Side-chain swaps in a nanobody against a TIGR02444 family protein

Target, a TIGR02444 family protein from Gammaproteobacteria: MDAREQTYEQEQLSAQERLWRFATAVYAVPAVAKACIAAQEQWAADVNLMLYVSWCAREVRQLSVDDIRTAQERCHPWREQVILPLRRQRVAWRGQDSCAQEYAEIKKLELQAERSQLDMLATLFEEGDTAQAPTEQDSLEEAVLLRQHLQLLATLYGLDKDVFEPFHSALCSV

Starting nanobody, numbered sequentially along the chain: EVQLVESGGGLVQAGGSLRLSCVASGITLDGFFNAWYRQPPGNERDWVATINDGIAVYADSVKGRFTVSRDNAKNTLYLQMNSLEPEDTATYYCWDYQSDIWGQGTLVTVSS

Co-folded model of the target and the binder:
């Protein structure tokens, strides 16, 4: 690999790595994590989809409701067959001193499974990639897209369009 | 036994520096998020900083003055605190996401 290729690869992160870095950076902020957990508990929302549609706004990629439905459907078997069973077992072991090591290990497996879902979403993002010229309104477009995407996700769940406003507010304060 | 033990607190004058350490035993800190929190006297515990593999995020009140780091070989989380102010006076706690365990805390007092 010559120096030019190595420099280009170091400057061009994969969509998988860019999404992972975004997701972990925002989730590391407690207000964002709290809003995610609340949405998950109140409406059974898929936090990884919430993070994905937000990241797409930051990448200035507009999503339709059909795009978001496709993303949900792409991840559905993995979520139902792997993530949710791991989460249920982790919850069952929470707070039991005799299971402290098992709790930590299953939480690690759950995290690995969640990253796999984000990688699937990043792959989907790459499949739909369209060339867009940068505009003077990129930062304004990000803000508009973020609100639109979260409202579309709420609509897909059959919920009031503003149910994710606490998450939106937490994310904007990052 | 799984535990986190903070150290390095003490009395320091405003403008000074301290480095806090949190040594883990019974678990390995290289899995995911580790964080520092602080509890000022008579107040609730506030988030200070979180680190995960090369990504660190900070509360606005400490950004630019504090640096969180992790030494996997020593299984130790650090908080470098510079340009300390009296409002930084608090008991500082470390936290591990995977085990959901807190340390006992180390007191930092910043005098004017």
């Amino acid at each position: 690999m010559d120096a030019r290729e190595q420099t280009y690869e170091q400057e061009q992160l994969s969509a998988q790595e860019r999404l992972w870095r975004f997701a972990t950076a925002v989730y590391a902020v407690p207000a964002v994590a709290k809003a995610c957990i609340a949405a998950q508990e109140q409406w059974a929302a898929d936090v990884n989809l919430m993070l994905y549609v937000s990241w797409c706004a930051r990448e200035v990629r507009q999503l339709s409701v059909d795009d978001i439905r496709t993303a949900q459907e792409r991840c559905h078997p993995w979520r139902e067959q792997v993530i949710l069973p791991l989460r249920r077992q982790r919850v069952a072991w929470r707070g039991q001193d005799s299971c402290a090591q098992e709790y930590a290990e299953i939480k690690k497996l759950e995290l690995q499974a969640e990253r796999s879902q984000l990688d699937m979403l990043a792959t989907l993002f790459e499949e739909g990639d369209t060339a867009q010229a940068p505009t003077e309104q990129d930062s304004l477009e990000e803000a508009v897209l973020l609100r639109q995407h979260l409202q579309l996700l709420a609509t897909l769940y059959g919920l009031d369009k503003d149910v994710f406003e606490p998450f939106h507010s937490a994310l904007c304060s990052v | 036994e799984v535990q986190l033990v903070e150290s390095g607190g003490g009395l320091v004058q405003a403008g000074g520096s301290l480095r806090l350490s949190c040594v883990a035993s019974g678990i390995t800190l290289d899995g995911f998020f580790n964080a520092w929190y602080r509890q000022p006297p008579g107040n609730e515990r506030d988030w200070v900083a979180t680190i995960n593999d090369g990504i660190a995020v900070y509360a606005d009140s400490v950004k630019g003055r504090f640096t969180v780091s992790r030494d996997n070989a020593k299984n130790t989380l650090y908080l470098q605190m510079n340009s300390l102010e009296p409002e930084d006076t608090a008991t500082y706690y470390c936290w591990d996401y995977q085990s959901d365990i807190w340390g006992q805390g180390t007191l930092v007092t910043v005098s004017s």

All structures and binding outcomes here are computed, and none is measured.

Round 1. Ile55Val + Tyr97Phe. The binder's Ile55, in CDR2, rests on target Arg21 and Ala25, while Tyr97, in CDR3, lies against target Lys107 and hydrogen-bonds to it through its own backbone. Swapped into the starting design, the pair greatly impairs predicted binding. No reliable pose emerges. The missing methyl, the missing hydroxyl or both could be responsible.

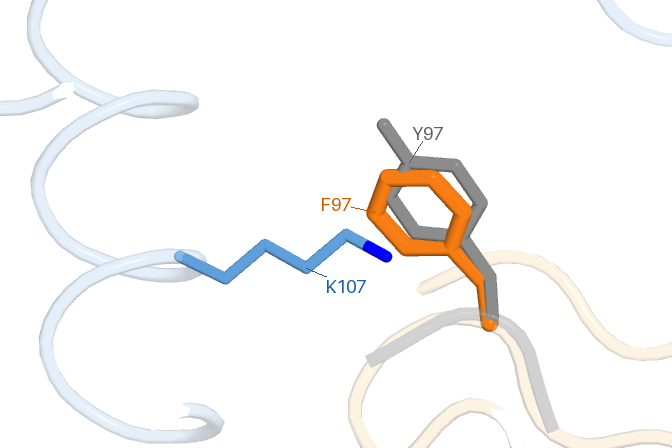
Tyr97Phe overlaid on the earlier pose near target Lys107, with the old side chain gray, the new one orange and target residues blue. These views use one predicted model apiece and draw its polar contacts as dashes; the text follows the consensus of the predictions, so the two can differ.

Round 2. Phe32His + Tyr97Met. Phe32, in CDR1, nestles against target Trp20, Thr24 and Leu111, and Tyr97 sits by target Lys107. Predicted affinity: a steep decline from the running best, still the starting design. The complex is too uncertain to yield contacts. A more polar ring may suit that greasy patch poorly, but the swaps cannot be judged separately here.

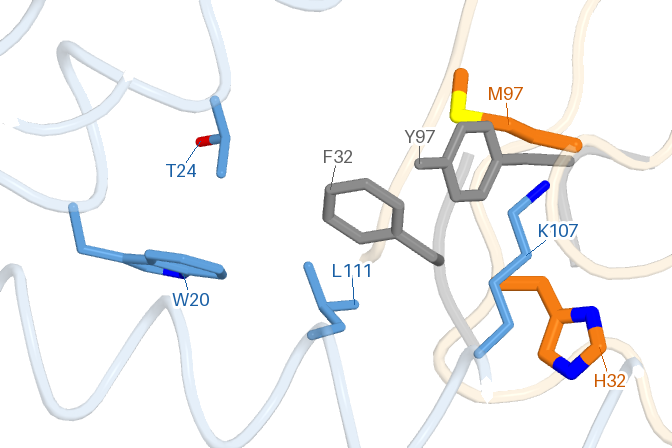
Phe32His + Tyr97Met overlaid on the earlier pose, with target Trp20, Thr24, Lys107 and Leu111.

Round 3. Phe33Met. This CDR1 ring covers Thr24, Tyr27 and Ala28 on a target helix. The computed result is probably a large loss in affinity, with no dependable placement of the binder. Methionine is hydrophobic too, so the likely issue is shape: a flexible chain is a poor substitute for a flat, rigid ring.

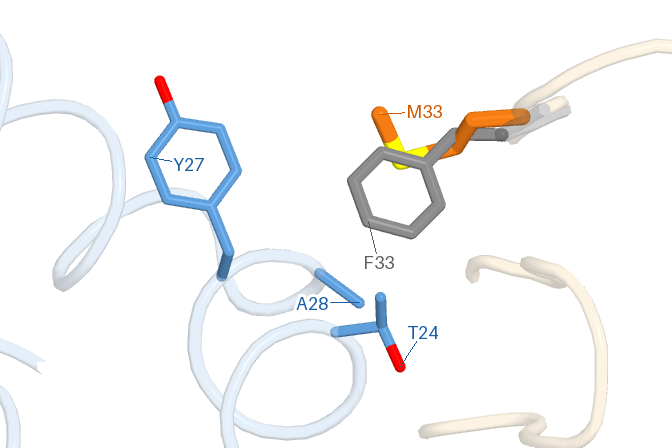
Phe33Met overlaid on the earlier pose, with target Thr24, Tyr27 and Ala28.

Round 4. Asn52Gln. Asn52, in CDR2, only grazes target Thr24. With glutamine in place, the binder is predicted to bind much worse, and its pose becomes uncertain. So faint a contact does not explain the drop, though there may be little room for a longer side chain.

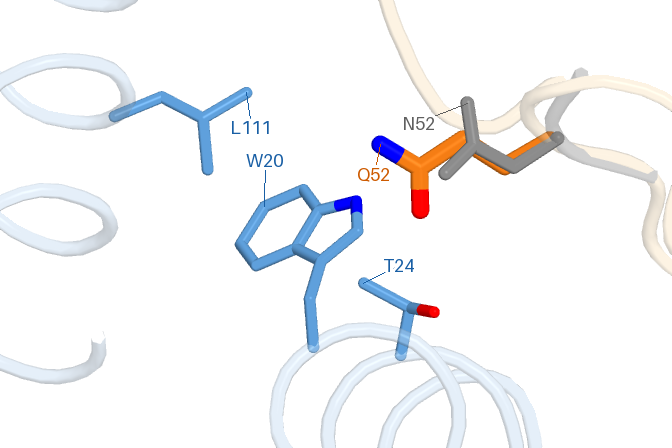
Asn52Gln overlaid on the earlier pose, with target Trp20, Thr24 and Leu111.

Round 5. Phe33Trp + Thr50Met. Phe33 lies across target Thr24, Tyr27 and Ala28. Thr50, in CDR2, also touches target Ala28 and hydrogen-bonds to its backbone. With these swaps, the modelled hold on the target loosens sharply. No clear pose remains. Both add bulk around the same small alanine, and methionine lacks threonine's hydroxyl, so crowding and a lost hydrogen bond are both plausible.

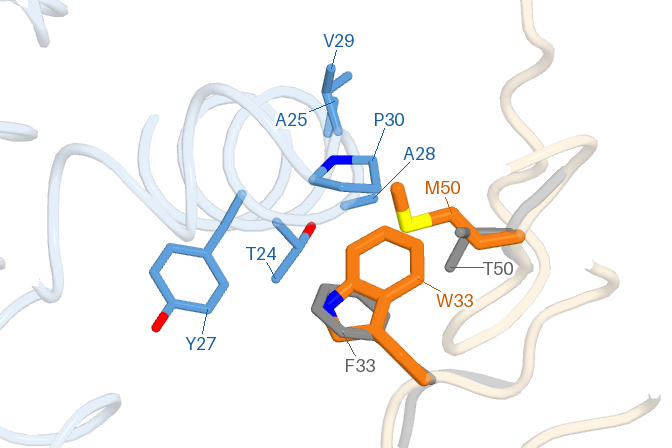
Phe33Trp + Thr50Met overlaid on the earlier pose, with target Thr24, Tyr27, Ala28 and nearby residues.

Round 6. Phe33Leu. The swap puts a branched aliphatic group where the ring meets target Thr24, Tyr27 and Ala28. In this model, it appears to leave the binder far worse at binding, without a trustworthy pose. Together with round 3, this suggests that the site needs phenylalanine's broad aromatic face as well as its hydrophobicity.

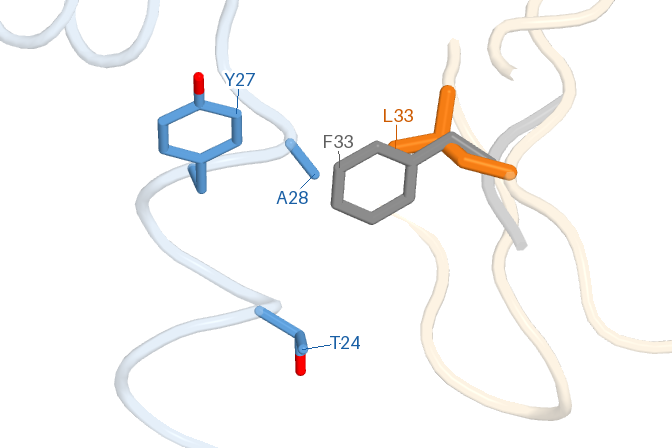
Phe33Leu overlaid on the earlier pose, with target Thr24, Tyr27 and Ala28.

Round 7. Val57Ala. Val57, in CDR2, leans on target Ala28. Swapped into the running best, alanine severely impairs predicted binding. The binder finds no settled position. The target's alanine offers only a methyl group, so the binder probably has to supply the bulk that closes the gap.

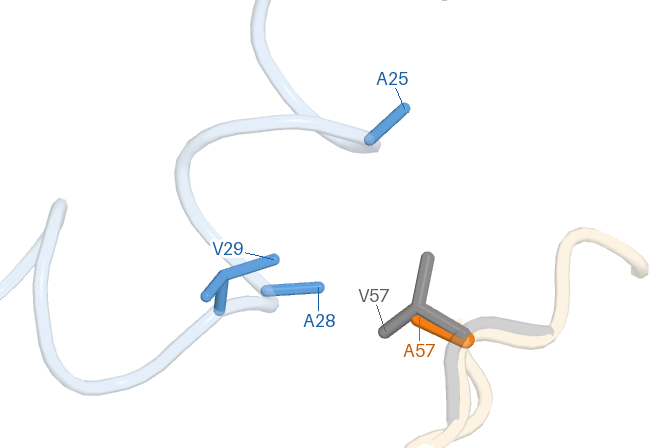
Val57Ala overlaid on the earlier pose, with target Ala25, Ala28 and Val29.

Round 8. Gly54Asp + Gln98Glu. Gly54, in CDR2, has no steady contact with the target. Gln98, in CDR3, brushes target Tyr103, Ala104, Lys107 and Lys108. Predicted affinity: a decline from the running best. The pose is unresolved, so contacts give no explanation. An acid near lysines might look attractive, yet adding these two negative charges together brings no benefit.

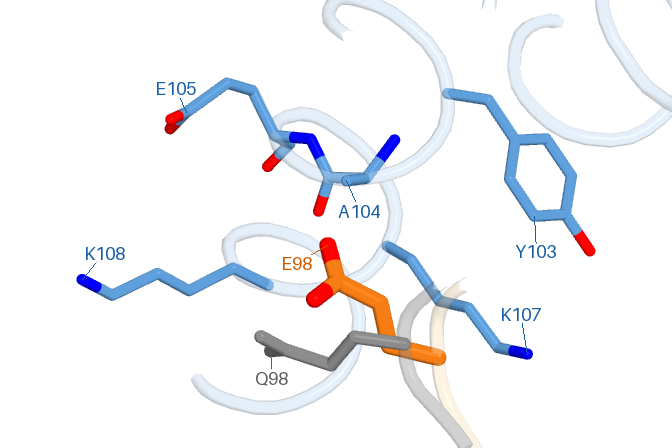
Gln98Glu overlaid on the earlier pose, with target Tyr103, Ala104, Glu105, Lys107 and Lys108.

Round 9. Thr50Ile + Ser99Thr. Thr50 hydrogen-bonds to the backbone of target Ala28, and Ser99, in CDR3, just reaches target Tyr103. The prediction reads as a probable large loss in affinity, with no credible pose. Isoleucine keeps threonine's branching but drops its hydroxyl. That makes the hydrogen bond a suspect, although Ser99Thr may contribute.

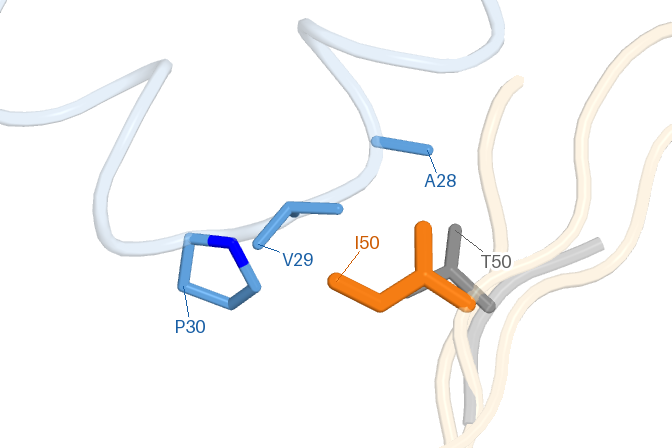
Thr50Ile overlaid on the earlier pose, with target Ala28, Val29 and Pro30.

Round 10. Phe33Asn + Asn52Asp. Phe33 covers target Thr24, Tyr27 and Ala28, and Asn52 skims the same Thr24. With both swaps in place, the binder is expected to bind much worse. Its placement is unreliable. Trading the ring for a small amide probably sacrifices packing, as in rounds 3 and 6, while the effect of the new charge cannot be separated out.

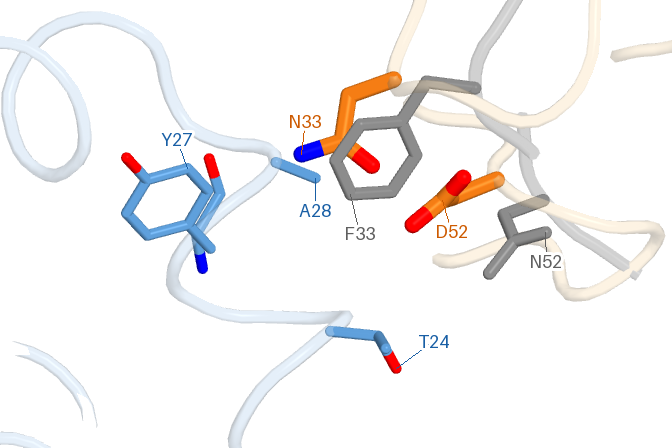
Phe33Asn + Asn52Asp, with target Thr24, Tyr27 and Ala28.

Round 11. Tyr97Phe. This swap now comes alone, removing only the hydroxyl from the residue that packs and hydrogen-bonds with target Lys107. The predicted hold on the target loosens greatly, and no firm pose is found. The contacts do not explain why, since the hydrogen bond uses the binder's backbone, which phenylalanine retains. This swap could account for round 1 by itself, leaving the effect of Ile55Val unknown.

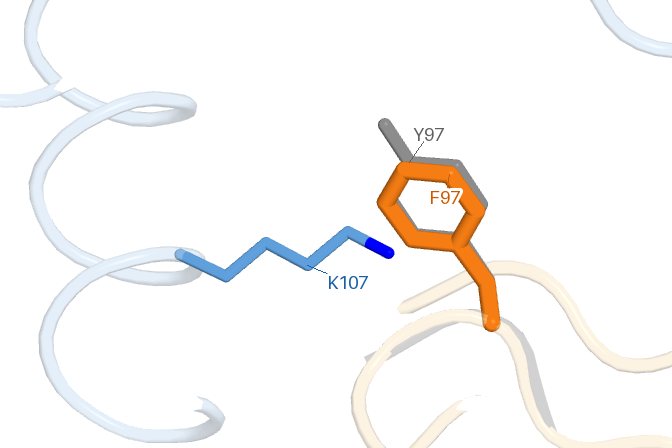
Tyr97Phe overlaid on the earlier pose, with target Lys107.

Round 12. Phe32Ile. The original ring touches target Trp20, Thr24 and Leu111. In this model, isoleucine appears to leave the binder worse at binding. It keeps target Leu111 and picks up Lys108, but loses Trp20 and Thr24, while the binder's Asp53 gains a hydrogen bond to target Trp20. That bond apparently does not repay the lost aromatic packing.

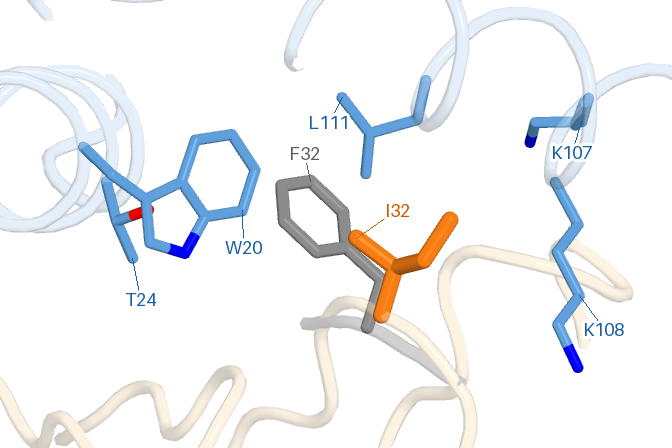
Phe32Ile, with target Trp20, Thr24, Lys107, Lys108 and Leu111.

Round 13. Thr50Lys + Ile55Lys. Thr50 bonds to the backbone of target Ala28, and Ile55 sits against target Arg21 and Ala25. Swapped into the running best, the lysines heavily impair predicted binding and leave no usable pose. Either could be at fault: one replaces a compact hydrogen-bonding residue with a long charged chain, and the other brings positive charge toward an arginine.

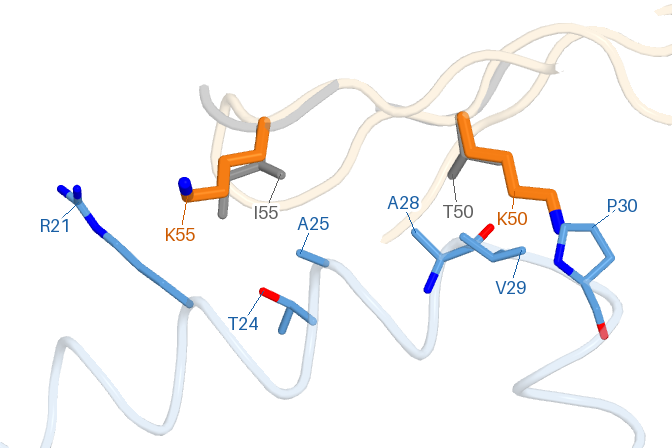
Thr50Lys + Ile55Lys overlaid on the earlier pose, with target Arg21, Ala25, Ala28 and nearby residues.

Round 14. Tyr97Met. Here a flexible chain takes the place of the ring beside target Lys107, with no other swap. Predicted affinity: a major decline from the running best. The model cannot place the binder with confidence. With phenylalanine also faring badly, the position seems to need tyrosine's ring and hydroxyl together, and round 2 says little about Phe32His.

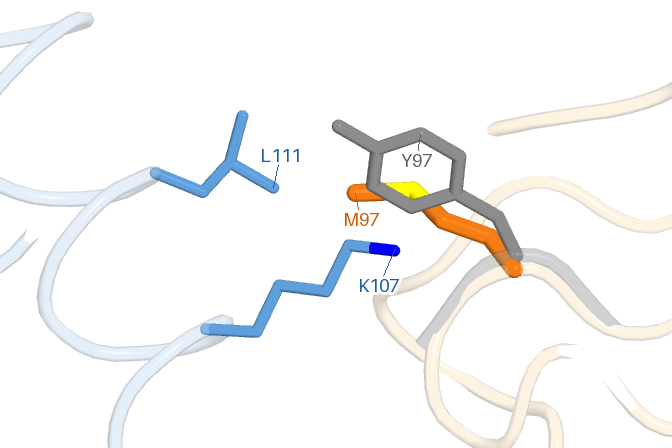
Tyr97Met overlaid on the earlier pose, with target Lys107 and Leu111.

Round 15. Gly54Asp. The glycine, which makes no lasting target contact, is now swapped on its own. The computed result is probably a gain in affinity, and this variant becomes the running best. Asp54 lightly touches target Trp20, the binder's Asp100 now packs against target Tyr103, and Ile55 loses target Arg21. These shifts give no clear reason, though an acid may suit the neighborhood of that arginine. The comparison points to Gln98Glu as the liability in round 8.

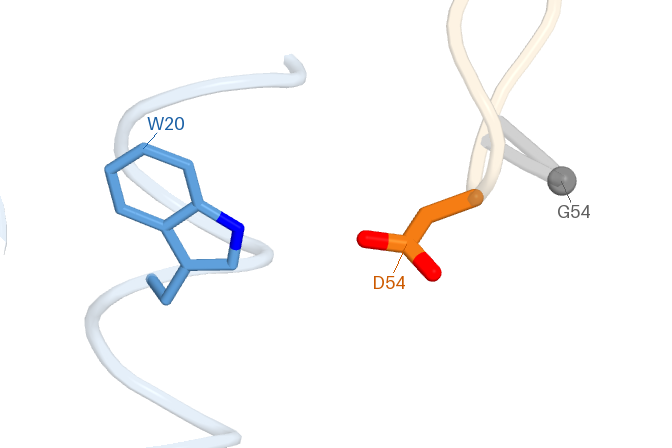
Gly54Asp, with target Trp20.

Round 16. Asp30Asn + Asn52Ala. The binder's Asp30, in CDR1, has no steady target contact, and Asn52 is at the fringe of target Thr24. With the pair in place, the binder is predicted to bind better, and both swaps join Gly54Asp in the running best. Asn30 remains out of steady contact and Ala52 still only grazes Thr24. However, Asp54 now forms a salt bridge with target Arg21, and Ile55 regains Arg21 and adds target Thr24. A smaller residue at 52 may let CDR2 settle closer, which fits the result for the longer glutamine, but neither swap can be credited alone.

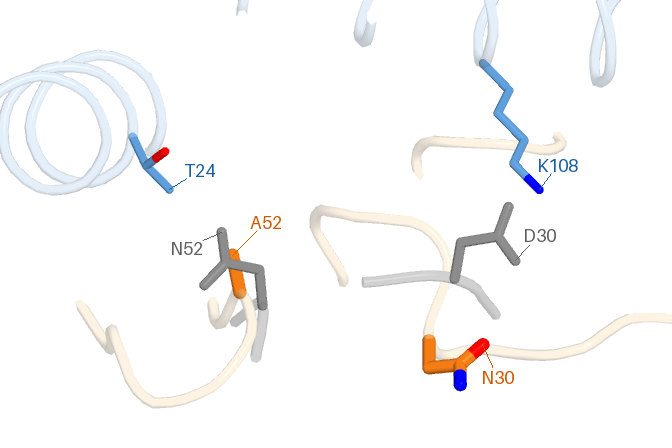
Asp30Asn + Asn52Ala, with target Thr24 and Lys108.

Round 17. Phe32Met + Phe33Thr. In the running best, Phe32 touches target Trp20 and Leu111, and Phe33 covers target Thr24, Tyr27 and Ala28. With these swaps, the modelled hold loosens drastically, and the pose is no longer defined. Removing both CDR1 rings probably strips away much of the hydrophobic packing, in line with the earlier single swaps at each position.

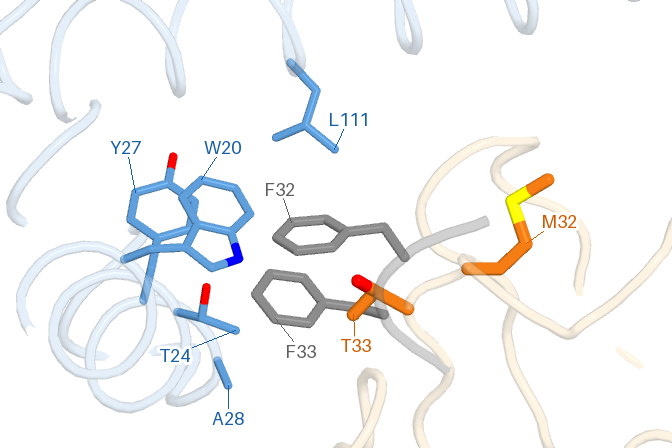
Phe32Met + Phe33Thr overlaid on the earlier pose, with target Trp20, Thr24, Tyr27, Ala28 and Leu111.

Round 18. Phe33Ile + Tyr97Gln. Phe33 still meets target Thr24, Tyr27 and Ala28, and Tyr97 lies along target Lys107. In this model, the pair appears to leave the binder far worse at binding. No convincing pose results. Each position has already proved sensitive alone, so both lost rings may contribute.

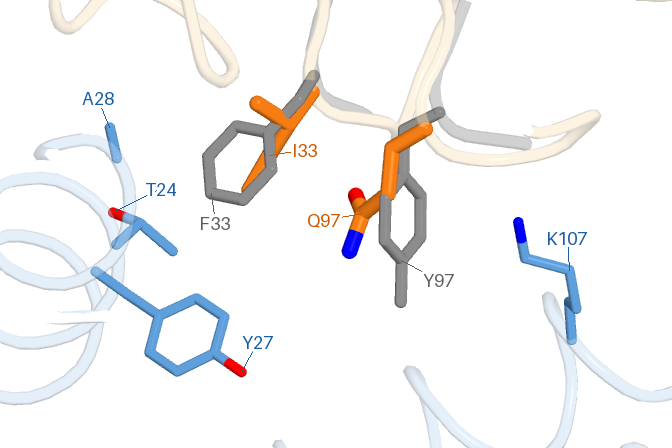
Phe33Ile + Tyr97Gln, with target Thr24, Tyr27, Ala28 and Lys107.

The best design overall comes from round 16 and carries Asp30Asn + Asn52Ala + Gly54Asp. Its modelled interface is confident, and it is predicted to bind far better than the starting nanobody.

Final sequence: EVQLVESGGGLVQAGGSLRLSCVASGITLNGFFNAWYRQPPGNERDWVATIADDIAVYADSVKGRFTVSRDNAKNTLYLQMNSLEPEDTATYYCWDYQSDIWGQGTLVTVSS

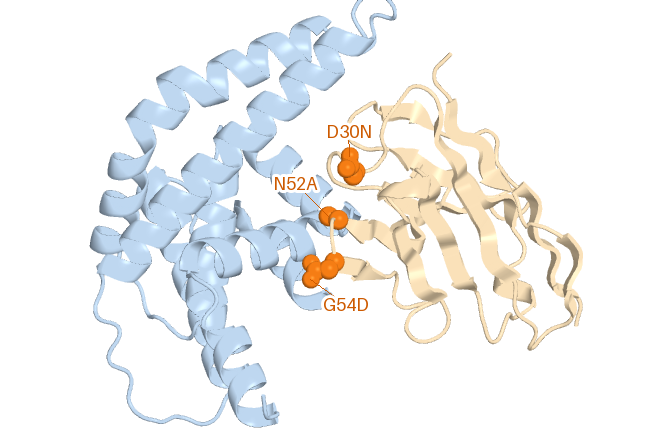
The whole final complex, with the target pale blue, the binder pale orange and the side chains that differ from the start as orange spheres.

For this target, the predictions favor aromatic side chains laid against its helices. That means phenylalanine at binder position 32 for target Trp20 and Leu111, phenylalanine at 33 for target Thr24, Tyr27 and Ala28, and tyrosine at 97 for target Lys107. Around target Ala28 they favor keeping Val57 for packing and Thr50 for its hydrogen bond, although Thr50 is never swapped alone. Framework Trp47 rests on target Val29 and Pro30, and is untested.

The predicted gains come from positions that initially touch the target little or not at all. The favored combination has an acid at binder position 54 to pair with target Arg21, a small residue at 52 and a neutral one at 30. It retains hydrophobic Ile55 against target Arg21, Thr24 and Ala25, and neutral Gln98 against target Lys108.

The predictions argue against replacing the binder's rings at 32, 33 and 97, even with other hydrophobic groups, and against lengthening 52, shrinking 57 or putting glutamate at 98. With less certainty, they also disfavor bulky or positively charged residues at 50 and lysine at 55.